Interviewer: The target is RNA polymerase subunit sigma from Bacillales, possibly just one domain of it.

Target sequence: MAGRPFTRGGFIIGVPKLSEPKQVRLLLSDIHALQARANSGDYTAVDVLVDLGAAIKQANLTRRQREALHYVYVRDMTQSAAAAEMGSRQQRVADYVAGAEQKIADVYYYWAGHKEGYDV

Starting minibinder: SIAGLHTEMARRVEGMSDPKEQIAAMADFIAVNKAAGRLSFEAKKQLKNLLDEMKEALDDNPSDEAAAEEIKKLARERAQWFLENQ

Predicted starting complex, target first:
């Protein structure tokens, strides 16, 4: 099932608001479908993926956060399986994923002009 | 400067042997410099990333001694990276 529609060029206008971590989670859950659409010439999917890549780069994730996202969303592994690959526990992987989703959401929040929400 | 901030933080944690104190000092360093208006957006982001890596080091190491040594290494390497990339 495709994720919710996004505006052209990755701007956050109305709903969904990628400044919320659960919306980032839904987007990441749809990444393979988005990639397939982009590979078929869907410029909306291309724009979404480009913006997501930029958001991940700007989020400045820790090494563990990057690894957890890769195993869970790119490799489609359960958090338990990802934990085994990482030499970690499932709850730690859940924490890494949630932290990464929050950091990515904070980037989208900042891009929307809300600098006060991007503080440590 | 980002390099100067990381260099000073590296010097502070090098003198500490308790990883919880190292983490608290890093959090306080960020808070103090933020309150003084000395942190750009990028500096805050990079210092927060280092703080998060320090917390991961505490969680990932079998002893406080190993965690403290990893924290020193992280801070030193980050400071060196920013010095080389000014």
């Amino acid at each position: 099932m495709a994720g919710r529609p996004f505006t052209r060029g990755g701007f956050i206008i109305g709903v969904p608001k990628l400044s919320e971590p659960k919306q980032v989670r839904l987007l990441l859950s749809d990444i393979h479908a988005l990639q397939a659409r982009a590979n078929s010439g869907d410029y909306t999917a291309v724009d979404v993926l480009v913006d997501l890549g930029a958001a991940i780069k700007q989020a400045n994730l820790t090494r563990r956060q990057r690894e957890a996202l890769h195993y869970v969303y790119v490799r489609d592994m359960t958090q338990s399986a990802a934990a085994a690959e990482m030499g970690s526990r499932q709850q730690r992987v859940a924490d890494y994923v949630a932290g990464a989703e929050q950091k990515i959401a904070d980037v989208y929040y900042y891009w929307a002009g809300h600098k006060e929400g991007y503080d440590v | 400067s980002i390099a100067g901030l990381h260099t000073e933080m590296a010097r502070r944690v090098e003198g500490m042997s308790d990883p919880k104190e190292q983490i608290a000092a890093m959090a306080d360093f960020i808070a103090v410099n933020k309150a003084a208006g000395r942190l750009s957006f990028e500096a805050k982001k990079q210092l927060k990333n280092l703080l998060d890596e320090m917390k991961e080091a505490l969680d990932d190491n079998p002893s406080d001694e190993a965690a403290a040594e990893e924290i020193k290494k992280l801070a030193r390497e980050r400071a060196q990276w920013f010095l080389e990339n000014q």

All structures and binding effects discussed here are predicted, not measured.

The first variant changes the binder's glutamine 80 to lysine. Gln80, in helix 4, has no steady contact with the target. What is the expected effect on binding?

Designer: Essentially none is expected. Lys80 makes no lasting contact either, so the added charge probably has nothing to act on. The starting sequence remains the working design.

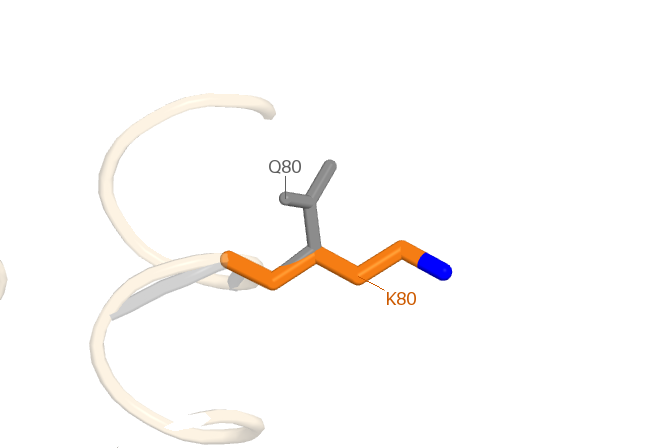
Glutamine 80 to lysine, with the old side chain in gray, the new one in orange and no target residue, otherwise blue, near enough to draw. Only one of the repeated predictions is pictured each time, with dashes for its possible hydrogen bonds; the description keeps to bonds found in a majority of the models.

Interviewer: In binder helix 3, Asp59 rests against the target's Arg92 and hydrogen-bonds to it through the backbone. After changing aspartate 59 to glutamine, how well does the binder bind?

Designer: Probably less well than before. The variant has no reliably predicted placement on the target. Losing a negative charge beside arginine may matter, with glutamine offering little in exchange. Asp59 stays.

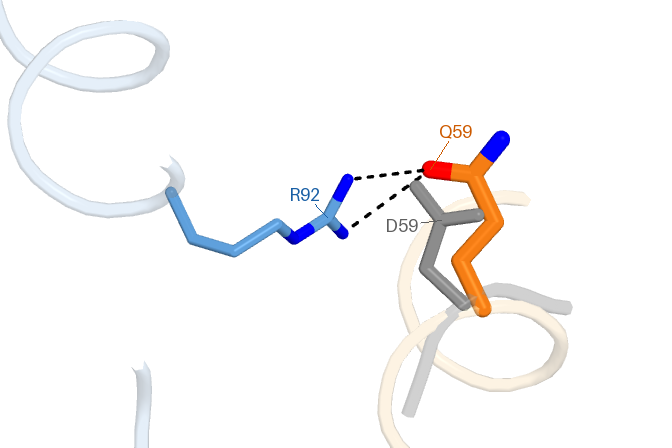
Aspartate 59 to glutamine, beside the target's Arg92.

Interviewer: At that same spot against Arg92, what would you expect aspartate 59 to tyrosine to do to binding strength?

Designer: Probably strengthen it. Tyr59 keeps the backbone hydrogen bond and still lies against Arg92. An aromatic ring can pair well with arginine's flat, charged end, which may compensate for the missing acid in a way glutamine cannot. Tyr59 enters the working design.

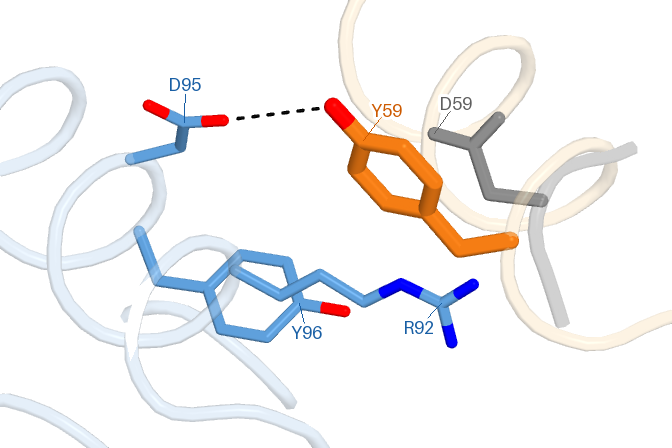
Aspartate 59 to tyrosine, with the target's Arg92, Asp95 and Tyr96.

Interviewer: With Tyr59 now making those Arg92 contacts, does tyrosine 59 to lysine damage the interface?

Designer: Yes, binding likely suffers badly, and no dependable bound arrangement emerges. Lysine removes the ring and brings a positive charge toward Arg92, so repulsion is a plausible cause. We keep Tyr59.

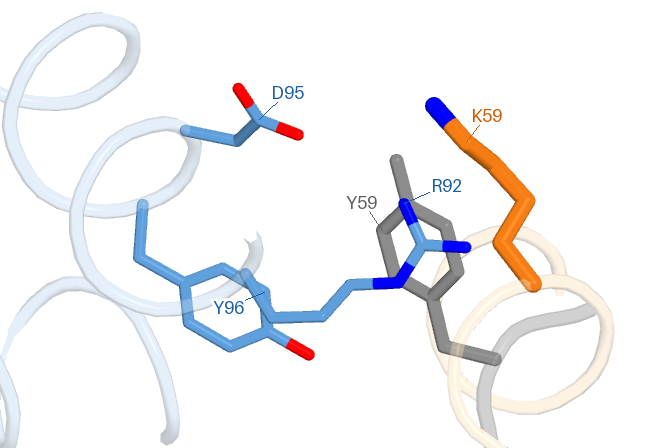
Tyrosine 59 to lysine, with the target's Arg92, Asp95 and Tyr96.

Interviewer: Thr7, in binder helix 1, has no regular partner on the target. Does threonine 7 to serine undermine what the working design does well?

Designer: No, it is predicted to keep pace. Ser7 also stays clear of the target, so the lost methyl group seems unimportant. The mutation is not carried forward.

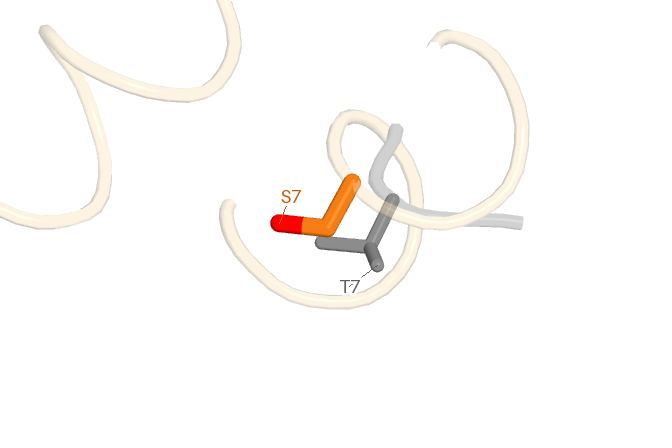
Threonine 7 to serine, with no target residue close enough to show.

Interviewer: The binder's loop residue Leu39 only grazes the target's Gly117, Tyr118 and Asp119. What should leucine 39 to isoleucine do to binding?

Designer: It is expected to make little difference. Ile39 forms a backbone-to-backbone hydrogen bond with Asp119, and the binder's Lys48 comes against the target's Lys103. Those new contacts bring no clear benefit, so Leu39 stays.

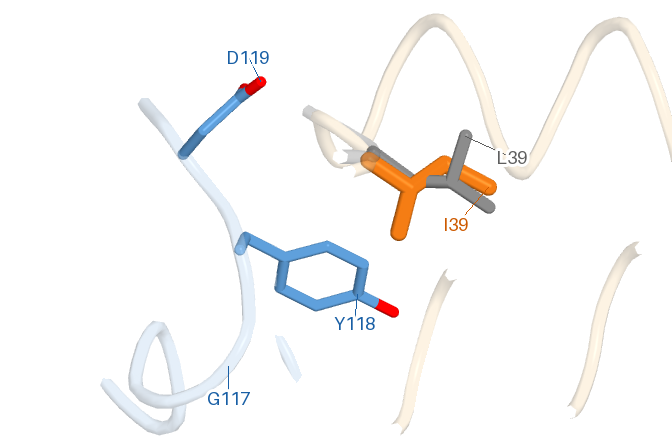
Leucine 39 to isoleucine, near the target's Gly117, Tyr118 and Asp119.

Interviewer: Glu56, in binder helix 3, hydrogen-bonds to the target's Thr62 and nestles among Thr62, Arg64 and Tyr96. How well does the binder bind after glutamate 56 to tryptophan?

Designer: Probably far less well. The prediction cannot settle on where the binder sits. Glutamate can accept a hydrogen bond from threonine while complementing the nearby arginine; tryptophan loses that chemistry and may also crowd the site. We retain Glu56.

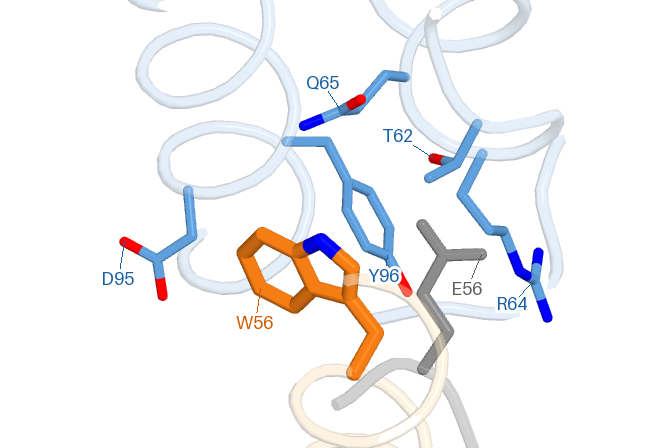
Glutamate 56 to tryptophan, with the target's Thr62, Arg64, Gln65, Asp95 and Tyr96.

Interviewer: And among the same neighbors, what would you expect from glutamate 56 to lysine?

Designer: Probably much weaker binding, again without a trustworthy placement. Lysine is slender and flexible, so bulk alone is unlikely to explain both results. It cannot accept the hydrogen bond, and it reverses the charge beside Arg64. Glu56 remains.

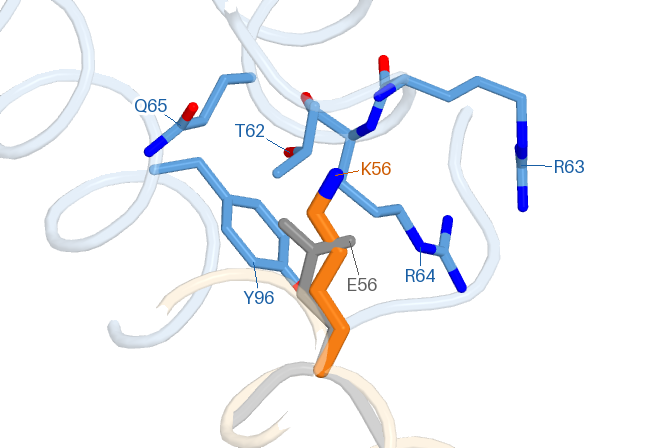
Glutamate 56 to lysine, overlaid on the working design's pose, with the target's Thr62, Arg63, Arg64, Gln65 and Tyr96.

Interviewer: Near the start of binder helix 3, Phe41 presses against the target's Val107, Tyr110 and Tyr118. Does phenylalanine 41 to leucine harm the interface?

Designer: Yes, binding likely suffers. Leu41 merely brushes Val120, and the binder shifts. Its Asp52 loses a hydrogen bond to the target's Gln65. Its Glu53 gains one to the Arg63 backbone, while its Asp60 meets Arg64 and hydrogen-bonds to Ser88, but these do not make up the loss. I infer that the hydrophobic patch needs a broader, flatter side chain than leucine. We keep Phe41.

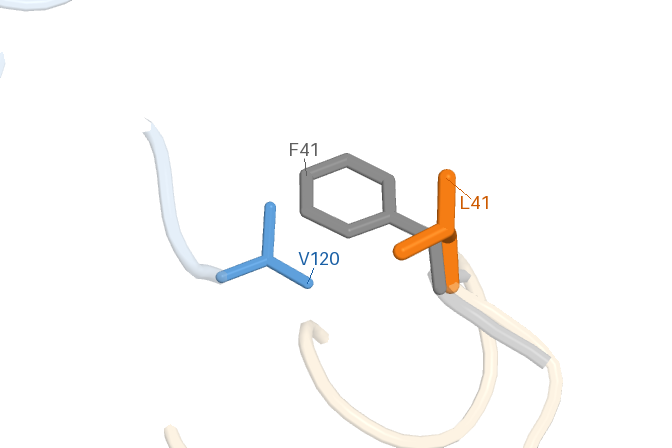
Phenylalanine 41 to leucine, with the earlier binder overlaid on the new pose and the target's Val120 shown.

Interviewer: Back at Glu56, held by the target's Thr62, Arg64 and Tyr96, does glutamate 56 to histidine undercut the working design?

Designer: Yes, severely, according to the prediction, which leaves the binder's position uncertain. Histidine can form hydrogen bonds, but it has neither glutamate's shape nor its negative charge. Polarity alone appears insufficient, and Glu56 is retained.

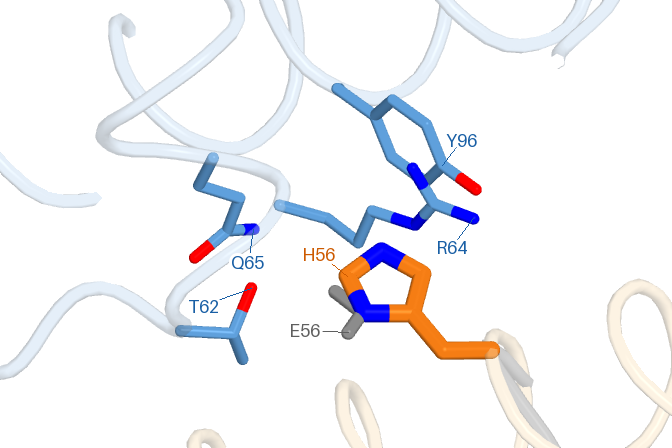
Glutamate 56 to histidine, overlaid on the working design's pose, with the target's Thr62, Arg64, Gln65 and Tyr96.

Interviewer: Lys44, in binder helix 3, leans on the target's Tyr118. What is the expected effect of lysine 44 to tyrosine?

Designer: It is expected to enhance binding. Tyr44 also lies against Tyr118, while the binder's Lys34 now reaches that ring and Phe41 adds contact with the target's Asp106. At the target's Asn60, the binder gives up a hydrogen bond from Gln46 and close packing by Asn49. An aromatic ring probably gives Tyr118 a broader partner than lysine does. Tyr44 joins Tyr59 in the working design.

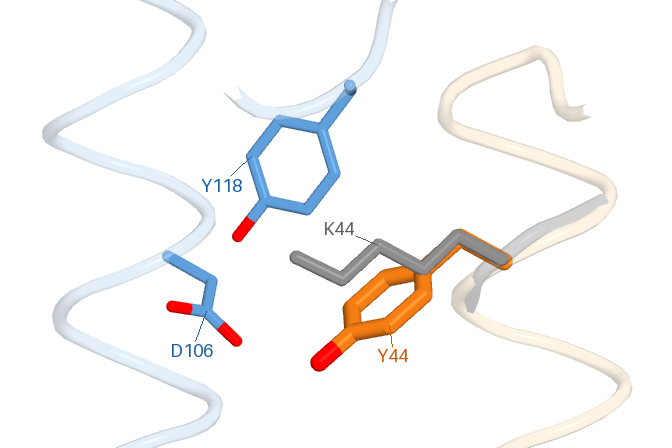
Lysine 44 to tyrosine, with the target's Asp106 and Tyr118.

Interviewer: The binder's Leu39 now lightly touches the target's Tyr118, Asp119 and Val120. How does binding fare after leucine 39 to alanine?

Designer: Probably about as well as before. Ala39 makes a backbone hydrogen bond with the Asp119 backbone. Since most of the side chain can go, its bulk seems to contribute little. The working design keeps leucine.

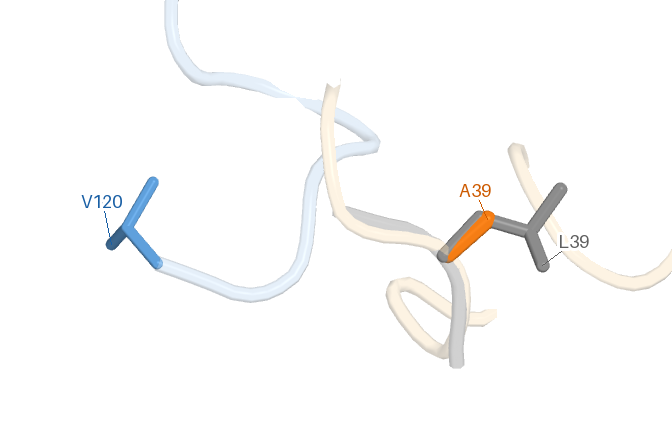
Leucine 39 to alanine, near the target's Val120.

Interviewer: Starting from those same glancing contacts, what might leucine 39 to arginine do to binding strength?

Designer: Probably weaken it. Arg39 makes the same backbone bond to Asp119 as isoleucine and alanine, so the contacts do not explain the decline. No salt bridge appears, despite the nearby acid. Leu39 stays.

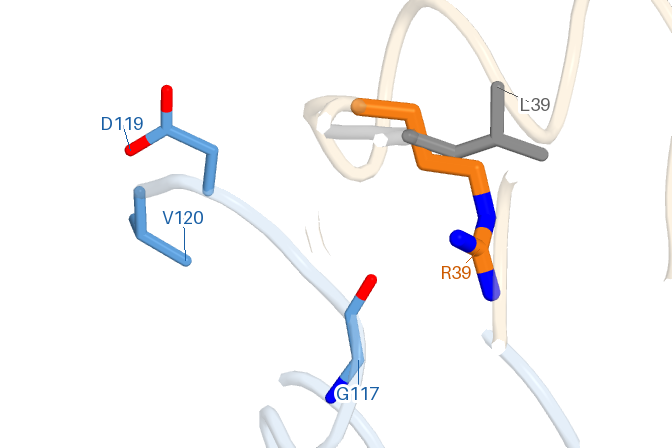
Leucine 39 to arginine, with the target's Gly117, Asp119 and Val120.

Interviewer: With Tyr44 in place, the binder's Glu56 still hydrogen-bonds to Thr62 and touches Arg64 and Tyr96. Does glutamate 56 to lysine damage this version of the interface?

Designer: Yes, binding likely suffers greatly, and once more there is no convincing bound position. The gain around Tyr118 apparently cannot offset reversing the charge beside Arg64. We keep Glu56.

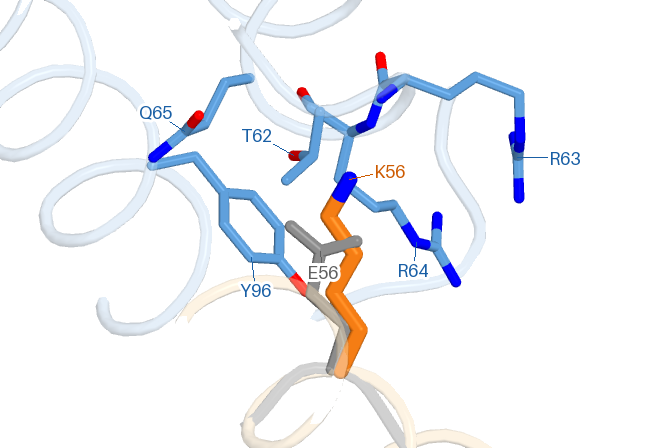
Glutamate 56 to lysine in the Tyr44 binder, overlaid on the working design's pose, with the target's Thr62, Arg63, Arg64, Gln65 and Tyr96.

Interviewer: The binder's Tyr59 now rests against the target's Arg92 and Tyr96, with its backbone hydrogen bond to Arg92. Does tyrosine 59 to aspartate undermine the working design?

Designer: No, it is predicted to build on it. Asp59 loses the Tyr96 contact but keeps both interactions with Arg92 and adds a salt bridge, absent at this position in the starting design. The preference between tyrosine and aspartate has reversed since Tyr44 arrived, perhaps because the binder now sits in a way that lets the charges pair. Asp59 returns to the working design.

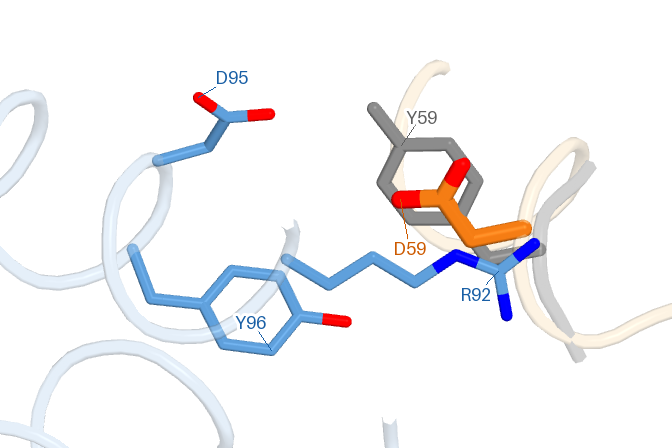
Tyrosine 59 to aspartate, with the target's Arg92, Asp95 and Tyr96.

Interviewer: Asp64, in binder helix 4, makes no consistent contact with the target. What effect do you expect from aspartate 64 to glutamate?

Designer: No appreciable change in predicted binding. Glu64 keeps the charge and likewise finds no partner. The binder's Asp59 loses its backbone hydrogen bond to Arg92, apparently at little cost. Asp64 is kept.

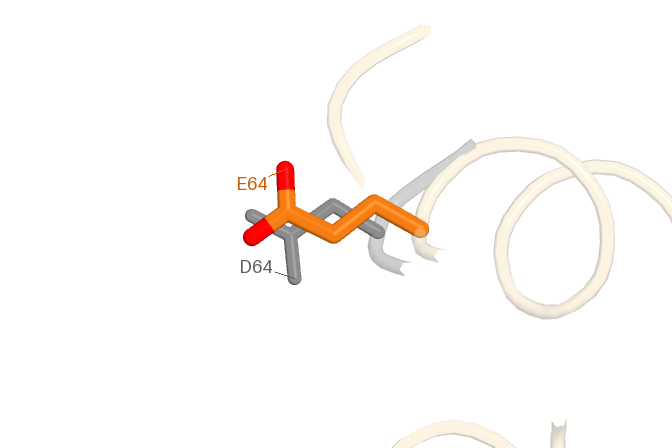
Aspartate 64 to glutamate, with no target residue within drawing range.

Interviewer: Lys45, in binder helix 3, hydrogen-bonds to the backbone of the target's Gln58 and lies along Asn60. After lysine 45 to glutamate, how well does the binder bind?

Designer: Probably much less well. Glu45 makes a backbone hydrogen bond to Asn60, but the Gln58 bond is gone. The binder's Phe41 also loses contact with Asp106, although its Asp60 gains a salt bridge to Arg92. Lysine can donate a hydrogen bond to a backbone carbonyl, whereas glutamate's charged side chain cannot, which may explain the drop. Lys45 stays.

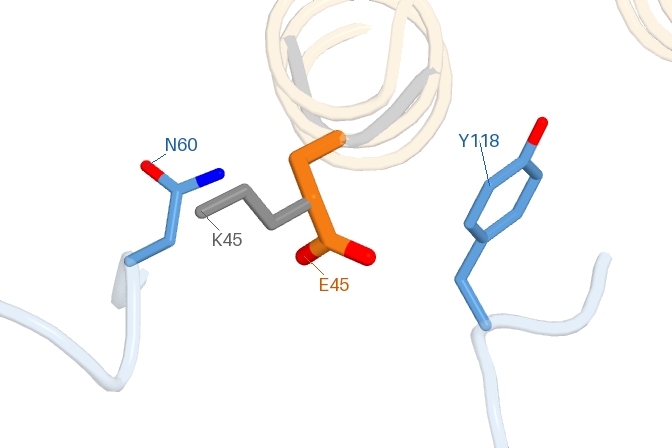
Lysine 45 to glutamate, with the earlier binder overlaid on the new pose and the target's Asn60 and Tyr118 shown.

Interviewer: Which design is best overall?

Designer: The one with Tyr44 and the restored Asp59. Lysine 44 to tyrosine is its only difference from the start, yet it is predicted to bind far better, with a confidently modelled interface in which Tyr44 also hydrogen-bonds to the target's Asp106.

Final sequence: SIAGLHTEMARRVEGMSDPKEQIAAMADFIAVNKAAGRLSFEAYKQLKNLLDEMKEALDDNPSDEAAAEEIKKLARERAQWFLENQ

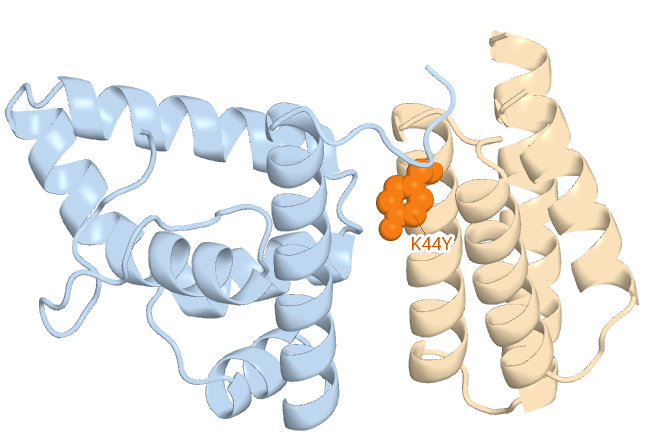
The final complex, with the target in pale blue, the binder in pale orange and the changed side chain, Tyr44, as orange spheres.

Interviewer: So what does this target want from a binder?

Designer: The predictions favor an interface carried mainly by helix 3, aromatic at one end and acidic at the other. Phe41 covers the target's Val107, Tyr110 and Tyr118, and Tyr44 adds a ring against Tyr118. Alongside them, position 45 favors lysine, a donor for the Gln58 backbone.

Further along, position 56 favors glutamate among the target's Thr62, Arg64 and Tyr96. Position 59 favors a good partner for Arg92: tyrosine in the starting context, aspartate once Tyr44 is present. The binder's Asp52 and Asp60 form modelled salt bridges to the target's Lys103 and Arg64, though neither is mutated here.

The predictions argue against leucine at 41, glutamate at 45, tryptophan, histidine or lysine at 56, glutamine or lysine at 59, and arginine at 39. The other mutations at 39, and those away from the interface at 7, 64 and 80, offer no clear predicted gain.